Scientist: The target is ribosome maturation factor RimP from Bacillota: MDRALLRDKDFVRFAGEIVDVSLYKAVDGRKAYQGRLVGIEDGKIILTDEQDNRIEFPREQVAKTKLAVIF

The starting antibody Fv, with its heavy (H:) and light (L:) chains each numbered sequentially, is: VH: QVQLQQPGTELVKPGASVKLSCKASGYTFTDSAMHWVKQRPGQGLEWIGHIFPDFGITNYNEKFKRMATLTVDKSSSTAYMQLSSLTSEDSAVYYCARGMRGDALIMDYWGQGTSVTVSS VL: EIQMTQTTSSLSASLGDRVTISCRASQDIDNELNWYQQKPDGTVKLLIYYASNLESGVPSRFSGSGSGTDYSLTISNLEQEDIATYFCQQSDSLPITFGGGTKLEIK

A model of the two together, with the target as the first chain:
């Protein structure tokens, strides 16, 4: 799957799927994150990692979100 | 064998609140959104909102935002909807429904519904 | 918000018939149209998603078609168990909205 998430509804409809998030500027030394999409709330894209830790990115800091390709 | 268990009936007085439950089984509760849908006789189906159990993230239909509150208890795999300040217009069947994998805006499994009656 | 219209509120047909139920959206929904069956006991199940994809476990006598604003559900070879109300639902925009339903009865 190669579908980019462009509209707010995409962050709702693909909740539960693994996504790749690219940032305009690094956060914690990283510009790329992969996690389970939880959704979007208050302008923030929300993921979880393998330990179910919450990871949030303000929408304006995110350059691109895509459904992950799992090898 | 996905199942969503809802109580059959609730009787409530006008002005009161009710908390409806939806107990999920047969899948990983935290992987999917849970929707709530209202059905009054003759009015069809109305989407109230949904909650994604991870961290309780919600989206509401603006029409219901002031009276409905969605929560979950992850430890019991149970979703809840609290409806407040009930009137006779709130008498209806309320369904919970699971969001489909690959598109959470589609509801692939439904509970049997709870019939809420608001009576004087 | 997108309005979904099912003009026919009830429909009567005979066993073995082919029936078509129509659904119209107030704007183009790009095949993001889903169909649900509600049995008389209140049991609801997903039949069709994305206009034409048959959900697993649904009999092949059910099919969906349409595009843009106009969509249809077709039931071929009507059976007694198909007595139900059928709802369309758009998933193109929030809030999610449903058609008013078409109640199907057997003569």
């Amino acid at each position: 799957m190669d579908r980019a998430l462009l509209r707010d509804k995409d962050f709702v409809r693909f909740a539960g799927e693994i996504v790749d998030v690219s940032l305009y500027k690094a956060v914690d030394g990283r510009k790329a994150y992969q996690g389970r999409l939880v959704g979007i709330e208050d302008g923030k894209i929300i993921l979880t990692d393998e330990q179910d830790n919450r990871i949030e990115f303000p929408r304006e800091q995110v350059a691109k979100t895509k459904l992950a390709v799992i090898f | 064998q996905v199942q969503l268990q809802q109580p059959g009936t609730e009787l409530v007085k006008p002005g009161a609140s009710v908390k409806l439950s939806c107990k999920a089984s047969g899948y990983t509760f935290t992987d999917s959104a849970m929707h709530w849908v209202k059905q009054r006789p003759g009015q069809g189906l109305e989407w109230i909102g949904h909650i994604f159990p991870d961290f309780g993230i919600t989206n509401y239909n603006e029409k219901f935002k002031r009276m409905a509150t969605l929560t979950v208890d992850k430890s019991s795999s149970t979703a809840y909807m609290q409806l407040s300040s009930l009137t006779s217009e709130d008498s209806a069947v309320y369904y919970c429904a699971r969001g489909m994998r690959g598109d959470a805006l589609i509801m692939d499994y439904w509970g049997q519904g709870t019939s809420v009656t608001v009576s004087s | 918000e997108i309005q979904m219209t099912q003009t026919t509120s009830s429909l009567s047909a005979s066993l073995g018939d082919r029936v078509t139920i129509s659904c119209r959206a107030s704007q183009d929904i790009d095949n993001e149209l889903n169909w649900y069956q509600q049995k008389p006991d209140g049991t609801v199940k997903l039949l069709i998603y994305y206009a034409s994809n048959l959900e697993s476990g649904v009999p092949s006598r059910f099919s969906g078609s349409g595009s843009g604003t106009d969509y249809s559900l077709t039931i071929s070879n009507l059976e007694q168990e198909d007595i139900a109300t059928y709802f369309c639902q758009q998933s193109d925009s929030l809030p999610i909205t449903f058609g008013g339903g078409t109640k199907l009865e057997i003569k």

Colleague: Every structure and every effect on binding here is a computed prediction, and none is a measurement.

Scientist: Is H:Phe55 to Gln a neutral change as far as binding goes?

Colleague: No, it's predicted to be detrimental. In CDR-H2, the phenylalanine rests against the target's Thr48 and Arg54 (target residues carry no prefix). With glutamine, the antibody can't be placed reliably. A polar amide is probably a poor cover for the nonpolar parts of those strand residues.

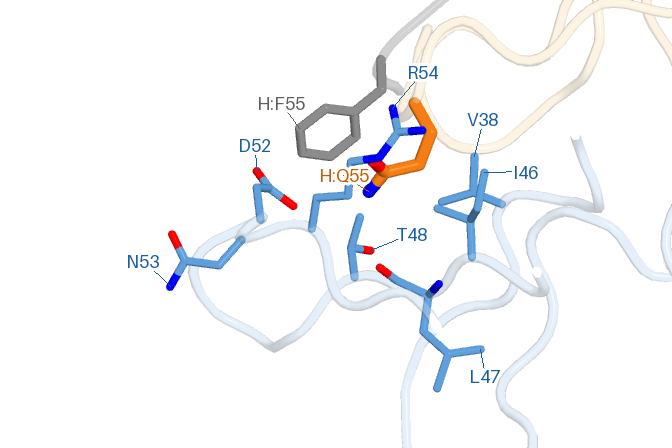
H:Phe55 to Gln, overlaid on the earlier pose near Thr48 and Arg54, with the old side chain gray, the new one orange and target residues blue. Here and below, any dashes link polar atoms that lie close in one sampled model; a bond that most other predictions lack is treated as absent in the text.

Scientist: If we introduced H:Asp103 to Ser, should we expect the binder to improve?

Colleague: No, expect a decline. This CDR-H3 aspartate lies against Arg13 on a target helix and forms a salt bridge with it. Serine is shorter and uncharged, so losing that pairing is the likely cost, though the variant's pose is uncertain.

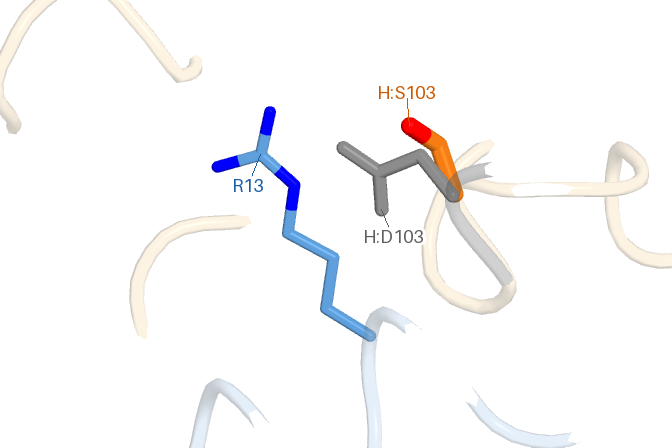
H:Asp103 to Ser, shown with the target's Arg13.

Scientist: Does L:Asp92 to Gln hurt binding?

Colleague: No, predicted binding is essentially unchanged. This CDR-L3 position keeps its backbone hydrogen bond to Lys9, while the salt bridge to that lysine becomes a hydrogen bond. A neutral polar partner seems to suffice, but with no gain, aspartate stays.

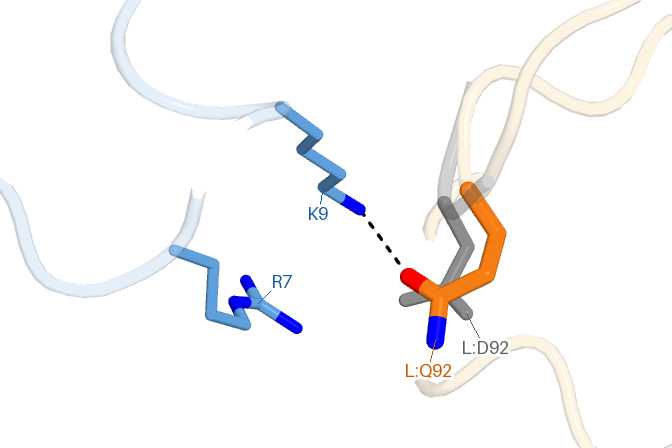
L:Asp92 to Gln, shown with the target's Arg7 and Lys9.

Scientist: Do H:Arg101 to Ile and H:Asp103 to Pro together leave affinity intact?

Colleague: No, predicted affinity drops. In CDR-H3, H:Arg101 pairs with Glu17 and hydrogen-bonds to the Gly16 backbone, while H:Asp103 pairs with Arg13. Neither replacement carries a charge, and proline also constrains the loop. No dependable pose emerges, and the blame can't be divided between the swaps.

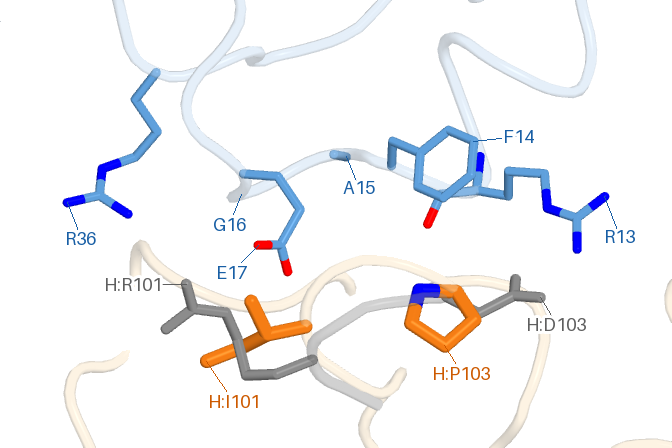
H:Arg101 to Ile and H:Asp103 to Pro, overlaid on the earlier pose near Arg13, Gly16 and Glu17.

Scientist: Would you expect H:Gly102 to Ile to loosen the binder's hold?

Colleague: Yes, it's predicted to loosen. The glycine's backbone hydrogen-bonds to Glu17. A branched side chain could crowd that approach or disfavor the bend in CDR-H3, although the variant's placement is too uncertain to tell which.

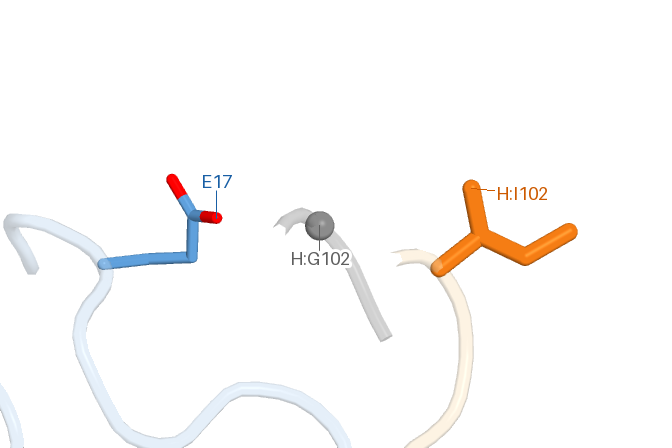
H:Gly102 to Ile, shown with the target's Glu17.

Scientist: Is H:Ala104 to Arg neutral for binding?

Colleague: No, it comes out detrimental in the prediction. This CDR-H3 alanine nestles against Arg13, and their backbones share a hydrogen bond. The variant has no trustworthy pose, but a long, positive side chain plausibly sits badly beside the target's own arginine.

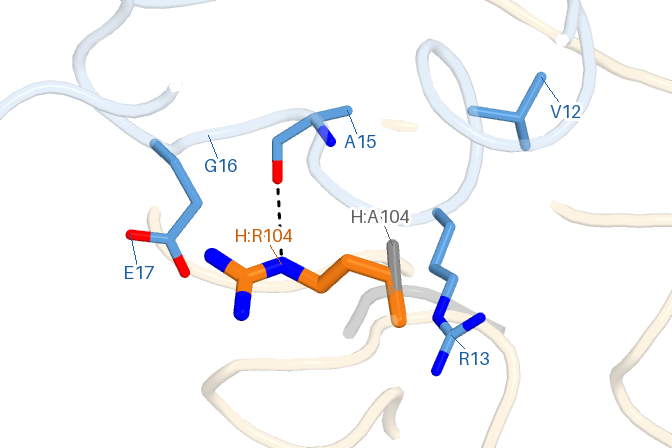
H:Ala104 to Arg, shown with the target's Val12, Arg13 and Ala15.

Scientist: If we introduced H:Asp54 to Leu, should we expect an improvement?

Colleague: Yes, a large improvement is expected. The CDR-H2 aspartate touches nonpolar Val38 and sits close to Asp52, another negative charge. Leucine removes that repulsion and leans on Thr48, while neighboring H:Phe55 gains contact with Ile46. Both the charge relief and the greasier surface probably suit these strands. This variant becomes the working design.

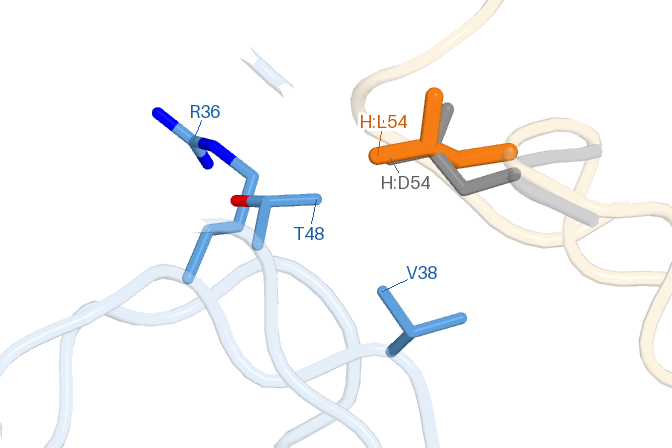
H:Asp54 to Leu, shown with the target's Arg36, Val38 and Thr48.

Scientist: Does H:Ala104 to Trp hurt the working design's binding?

Colleague: Yes, it's predicted to hurt badly, and the binding arrangement becomes uncertain. Alanine lets the loop come close enough to bond with the Arg13 backbone. I'd infer that a broad, rigid indole can't fit while preserving that approach.

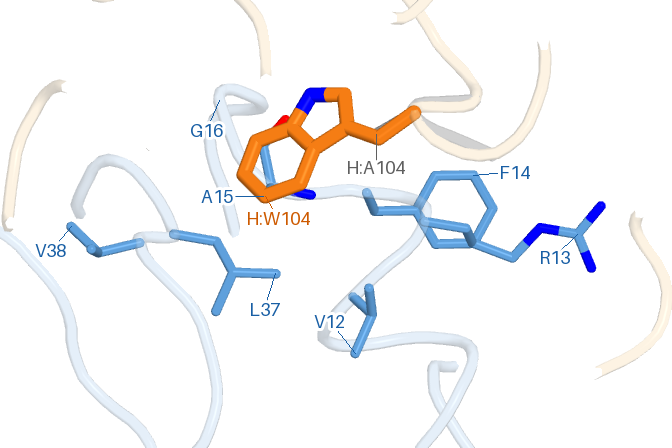
H:Ala104 to Trp, overlaid on the earlier pose near Val12, Arg13 and Ala15.

Scientist: Do H:Leu54 to Gln and H:Ala104 to Tyr together leave affinity intact?

Colleague: No, computed affinity drops sharply, with no reliable pose. Glutamine replaces the hydrophobic side chain against Thr48, and tyrosine puts another large ring where alanine meets Arg13. The tryptophan result makes that ring a suspect, but either swap could be responsible.

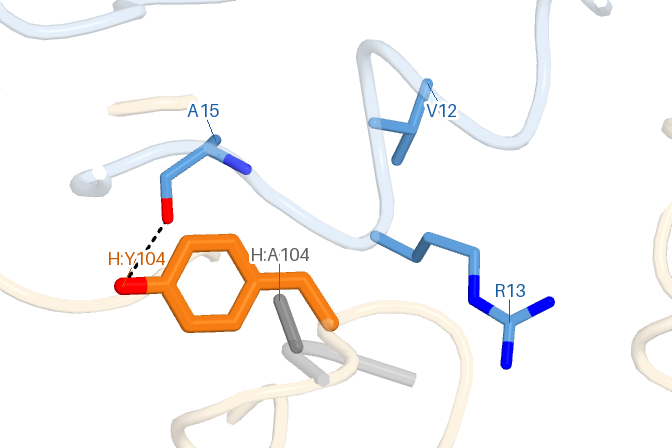
H:Ala104 to Tyr, shown with the target's Val12, Arg13 and Ala15.

Scientist: Would you expect H:Phe55 to Thr to loosen the hold?

Colleague: Yes, the prediction has it loosening greatly. In the working design, phenylalanine spans Val38, Ile46, Thr48 and Arg54. Threonine is probably too short and polar to cover that patch, and the variant can't be positioned with confidence.

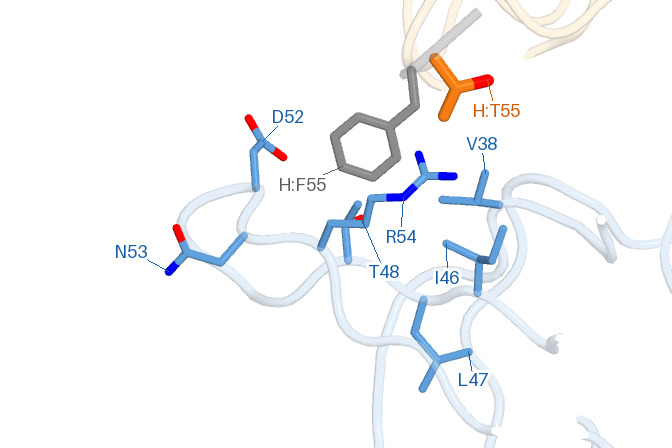
H:Phe55 to Thr, shown with the target's Val38, Ile46, Thr48 and Arg54.

Scientist: Is H:Phe55 to Leu a neutral change?

Colleague: No, it's predicted to be beneficial. Leucine keeps the contacts with Val38, Thr48 and Arg54 but gives up Ile46. The salt bridges from H:Asp31 to Arg36 and from H:Arg101 to Glu17 also disappear, so the contacts don't explain the gain. Set beside glutamine and threonine, it suggests the site needs a sizable hydrophobic group, which needn't be aromatic. Leucine joins the working design.

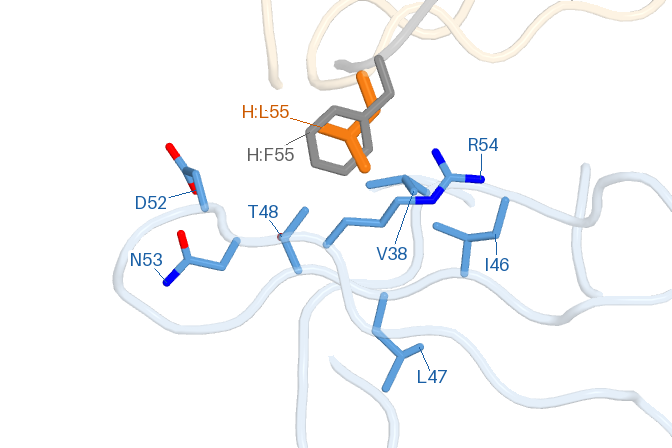
H:Phe55 to Leu, shown with the target's Val38, Ile46, Thr48 and Arg54.

Scientist: If we introduced H:Ala104 to Gln, should we expect the binder to improve?

Colleague: Yes, improvement is expected. Glutamine preserves alanine's contacts with Arg13 and reaches on to Ala15, touching it and hydrogen-bonding to its backbone. Elsewhere, H:Leu54 meets Arg36, and H:Arg101 regains its salt bridge with Glu17. So there is room beyond alanine, apparently for a slim, neutral side chain that can find a polar partner, which sets glutamine apart from arginine and the rings. The swap is kept.

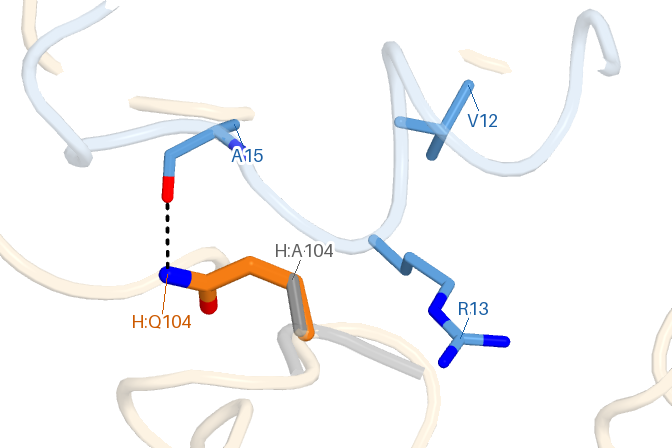
H:Ala104 to Gln, shown with the target's Val12, Arg13 and Ala15.

Scientist: Do H:Leu55 to Lys and L:Ser91 to Thr together hurt binding?

Colleague: Yes, they hurt predicted binding. Lysine still touches Val38 and Thr48 and adds a hydrogen bond to the Asp52 backbone, but loses contact with Arg54. In CDR-L3, threonine only grazes Lys9, as serine does, and L:Leu94 loses Val12. A positive charge on the hydrophobic patch near Arg54 is a plausible cause, though neither swap is isolated. Both are dropped.

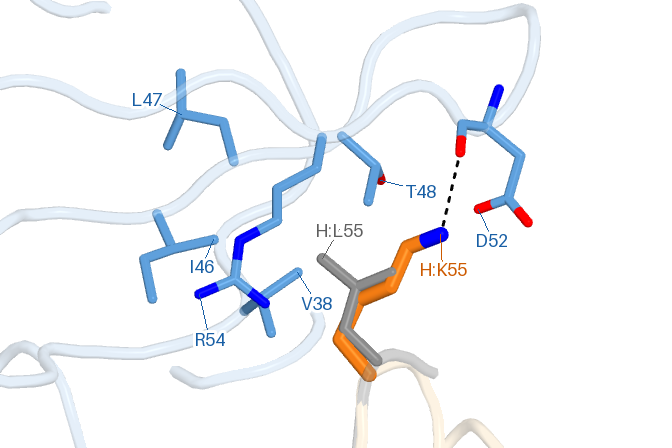
H:Leu55 to Lys, shown with the target's Val38, Thr48, Asp52 and Arg54.

Scientist: Do H:Leu105 to Phe and L:Glu32 to Tyr together leave affinity intact?

Colleague: Predicted affinity actually increases. In CDR-H3, leucine touches only Arg13, whereas phenylalanine spreads across Lys9, Val12 and Arg13. In CDR-L1, tyrosine gives up glutamate's salt bridges with Lys9 and Arg13 and lies against Arg13 instead. The backbones of L:Ser91 and L:Asp92 gain hydrogen bonds to Arg13, and L:Ser93 gains one to Lys9, while L:Leu94 loses Val12. Broader coverage of the helix and the new bonds seem to outweigh the lost charge pairs. The credit belongs to the swaps jointly, and both enter the working design.

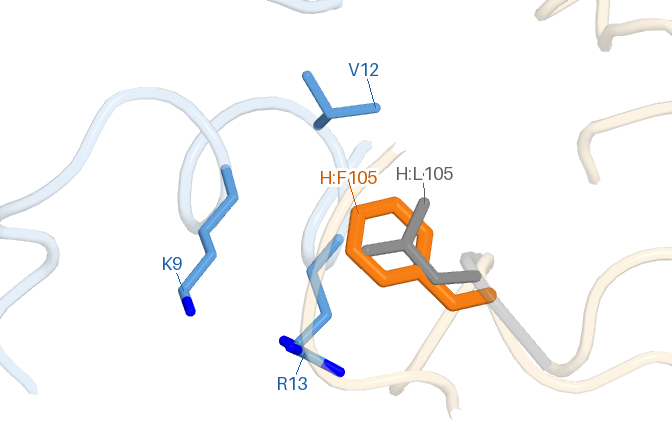
H:Leu105 to Phe, shown with the target's Lys9, Val12 and Arg13.

Scientist: Would you expect H:Phe105 to Trp to loosen the hold?

Colleague: Yes, it loosens greatly in the prediction. Tryptophan keeps Val12 and Arg13 but loses Lys9, while H:Asp31 regains its salt bridge with Arg36. Those changes hardly explain so large a decline. Perhaps the bigger ring fits poorly against the helix. Phenylalanine stays.

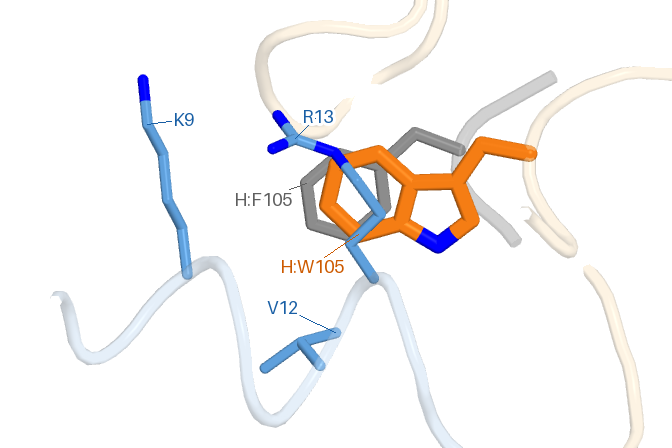
H:Phe105 to Trp, shown with the target's Lys9, Val12 and Arg13.

Scientist: Is L:Tyr32 to Arg neutral as far as binding goes?

Colleague: Yes, it's predicted to be about neutral. Tyrosine's contact with Arg13 gives way to a positive charge close to that arginine. This looks unfavorable, and the contacts don't explain the tolerance. It suggests the ring isn't essential here, but the working design retains it.

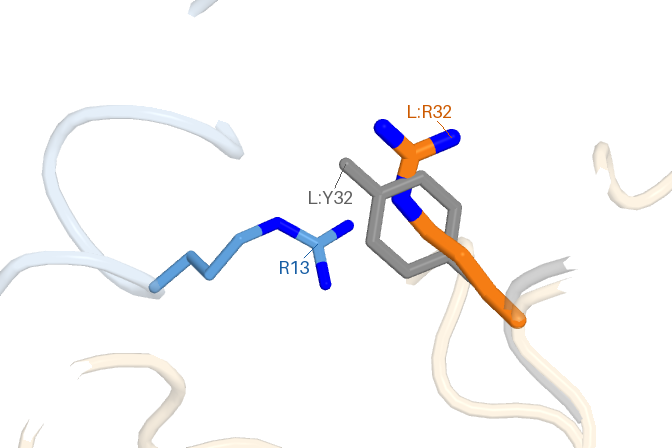
L:Tyr32 to Arg, shown with the target's Arg13.

Scientist: If we introduced H:Ile57 to Leu, should we expect an improvement?

Colleague: No, expect no meaningful change. This CDR-H2 isoleucine touches Val38, and leucine extends the contact to Gly39, Glu41 and Ile46, while H:Arg101 loses its salt bridge with Glu17. The changes may offset each other, or the two similar side chains may simply serve equally well. Isoleucine stays.

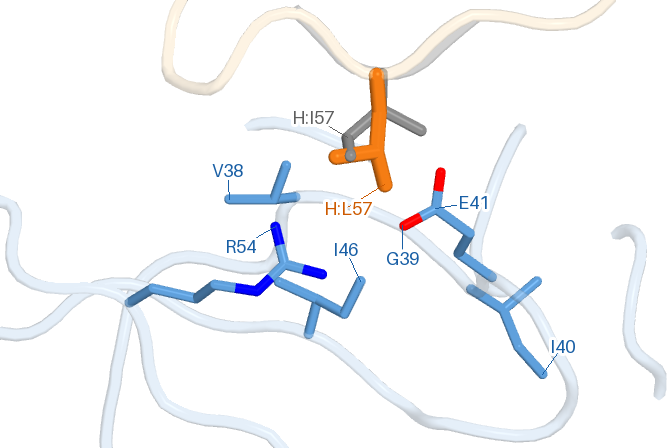
H:Ile57 to Leu, shown with the target's Val38, Gly39, Glu41 and Ile46.

Scientist: Which design comes out best overall?

Colleague: The one carrying H:Asp54 to Leu, H:Phe55 to Leu, H:Ala104 to Gln, H:Leu105 to Phe and L:Glu32 to Tyr. It's predicted to bind far better than the start, with a confidently modelled interface.

Its sequence is: VH: QVQLQQPGTELVKPGASVKLSCKASGYTFTDSAMHWVKQRPGQGLEWIGHIFPLLGITNYNEKFKRMATLTVDKSSSTAYMQLSSLTSEDSAVYYCARGMRGDQFIMDYWGQGTSVTVSS VL: EIQMTQTTSSLSASLGDRVTISCRASQDIDNYLNWYQQKPDGTVKLLIYYASNLESGVPSRFSGSGSGTDYSLTISNLEQEDIATYFCQQSDSLPITFGGGTKLEIK

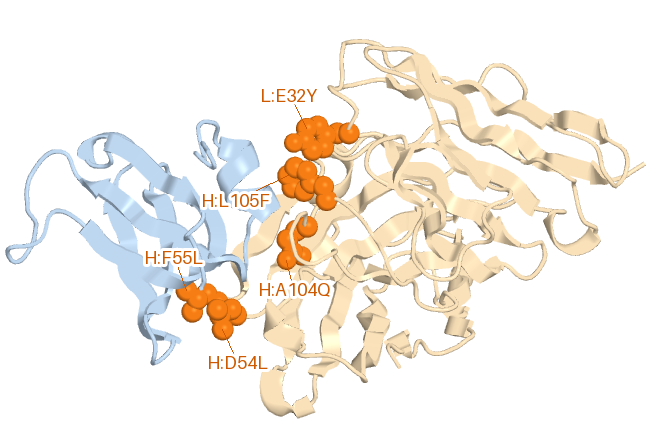
The whole final complex, with the target pale blue, the binder pale orange and the side chains that differ from the start as orange spheres.

Scientist: So what does this target want from a binder?

Colleague: On the strands around Val38 and Thr48, the predictions favor hydrophobic side chains from CDR-H2. That means leucine at H:54 and H:55 and either isoleucine or leucine at H:57, alongside H:Phe52, which covers Ala15, Gly16 and Val38. They disfavor an acid at H:54, near Asp52, and polar residues at H:55.

At the helix, they favor surrounding Arg13 with aspartate at H:103 for the salt bridge, glutamine at H:104 to reach the Ala15 backbone, and phenylalanine at H:105, which arrives together with tyrosine at L:32. Glycine at H:102 keeps a backbone bond to Glu17. Arginine at H:101 also pairs with Glu17, though that bridge comes and goes. The light chain adds hydrogen bonds to Lys9 and Arg13, and tolerates some change of charge at L:32 and L:92.

The predictions are less forgiving in CDR-H3, where the things to avoid are losing the acid at H:103, a branched side chain at H:102, arginine or a large ring at H:104, and tryptophan at H:105.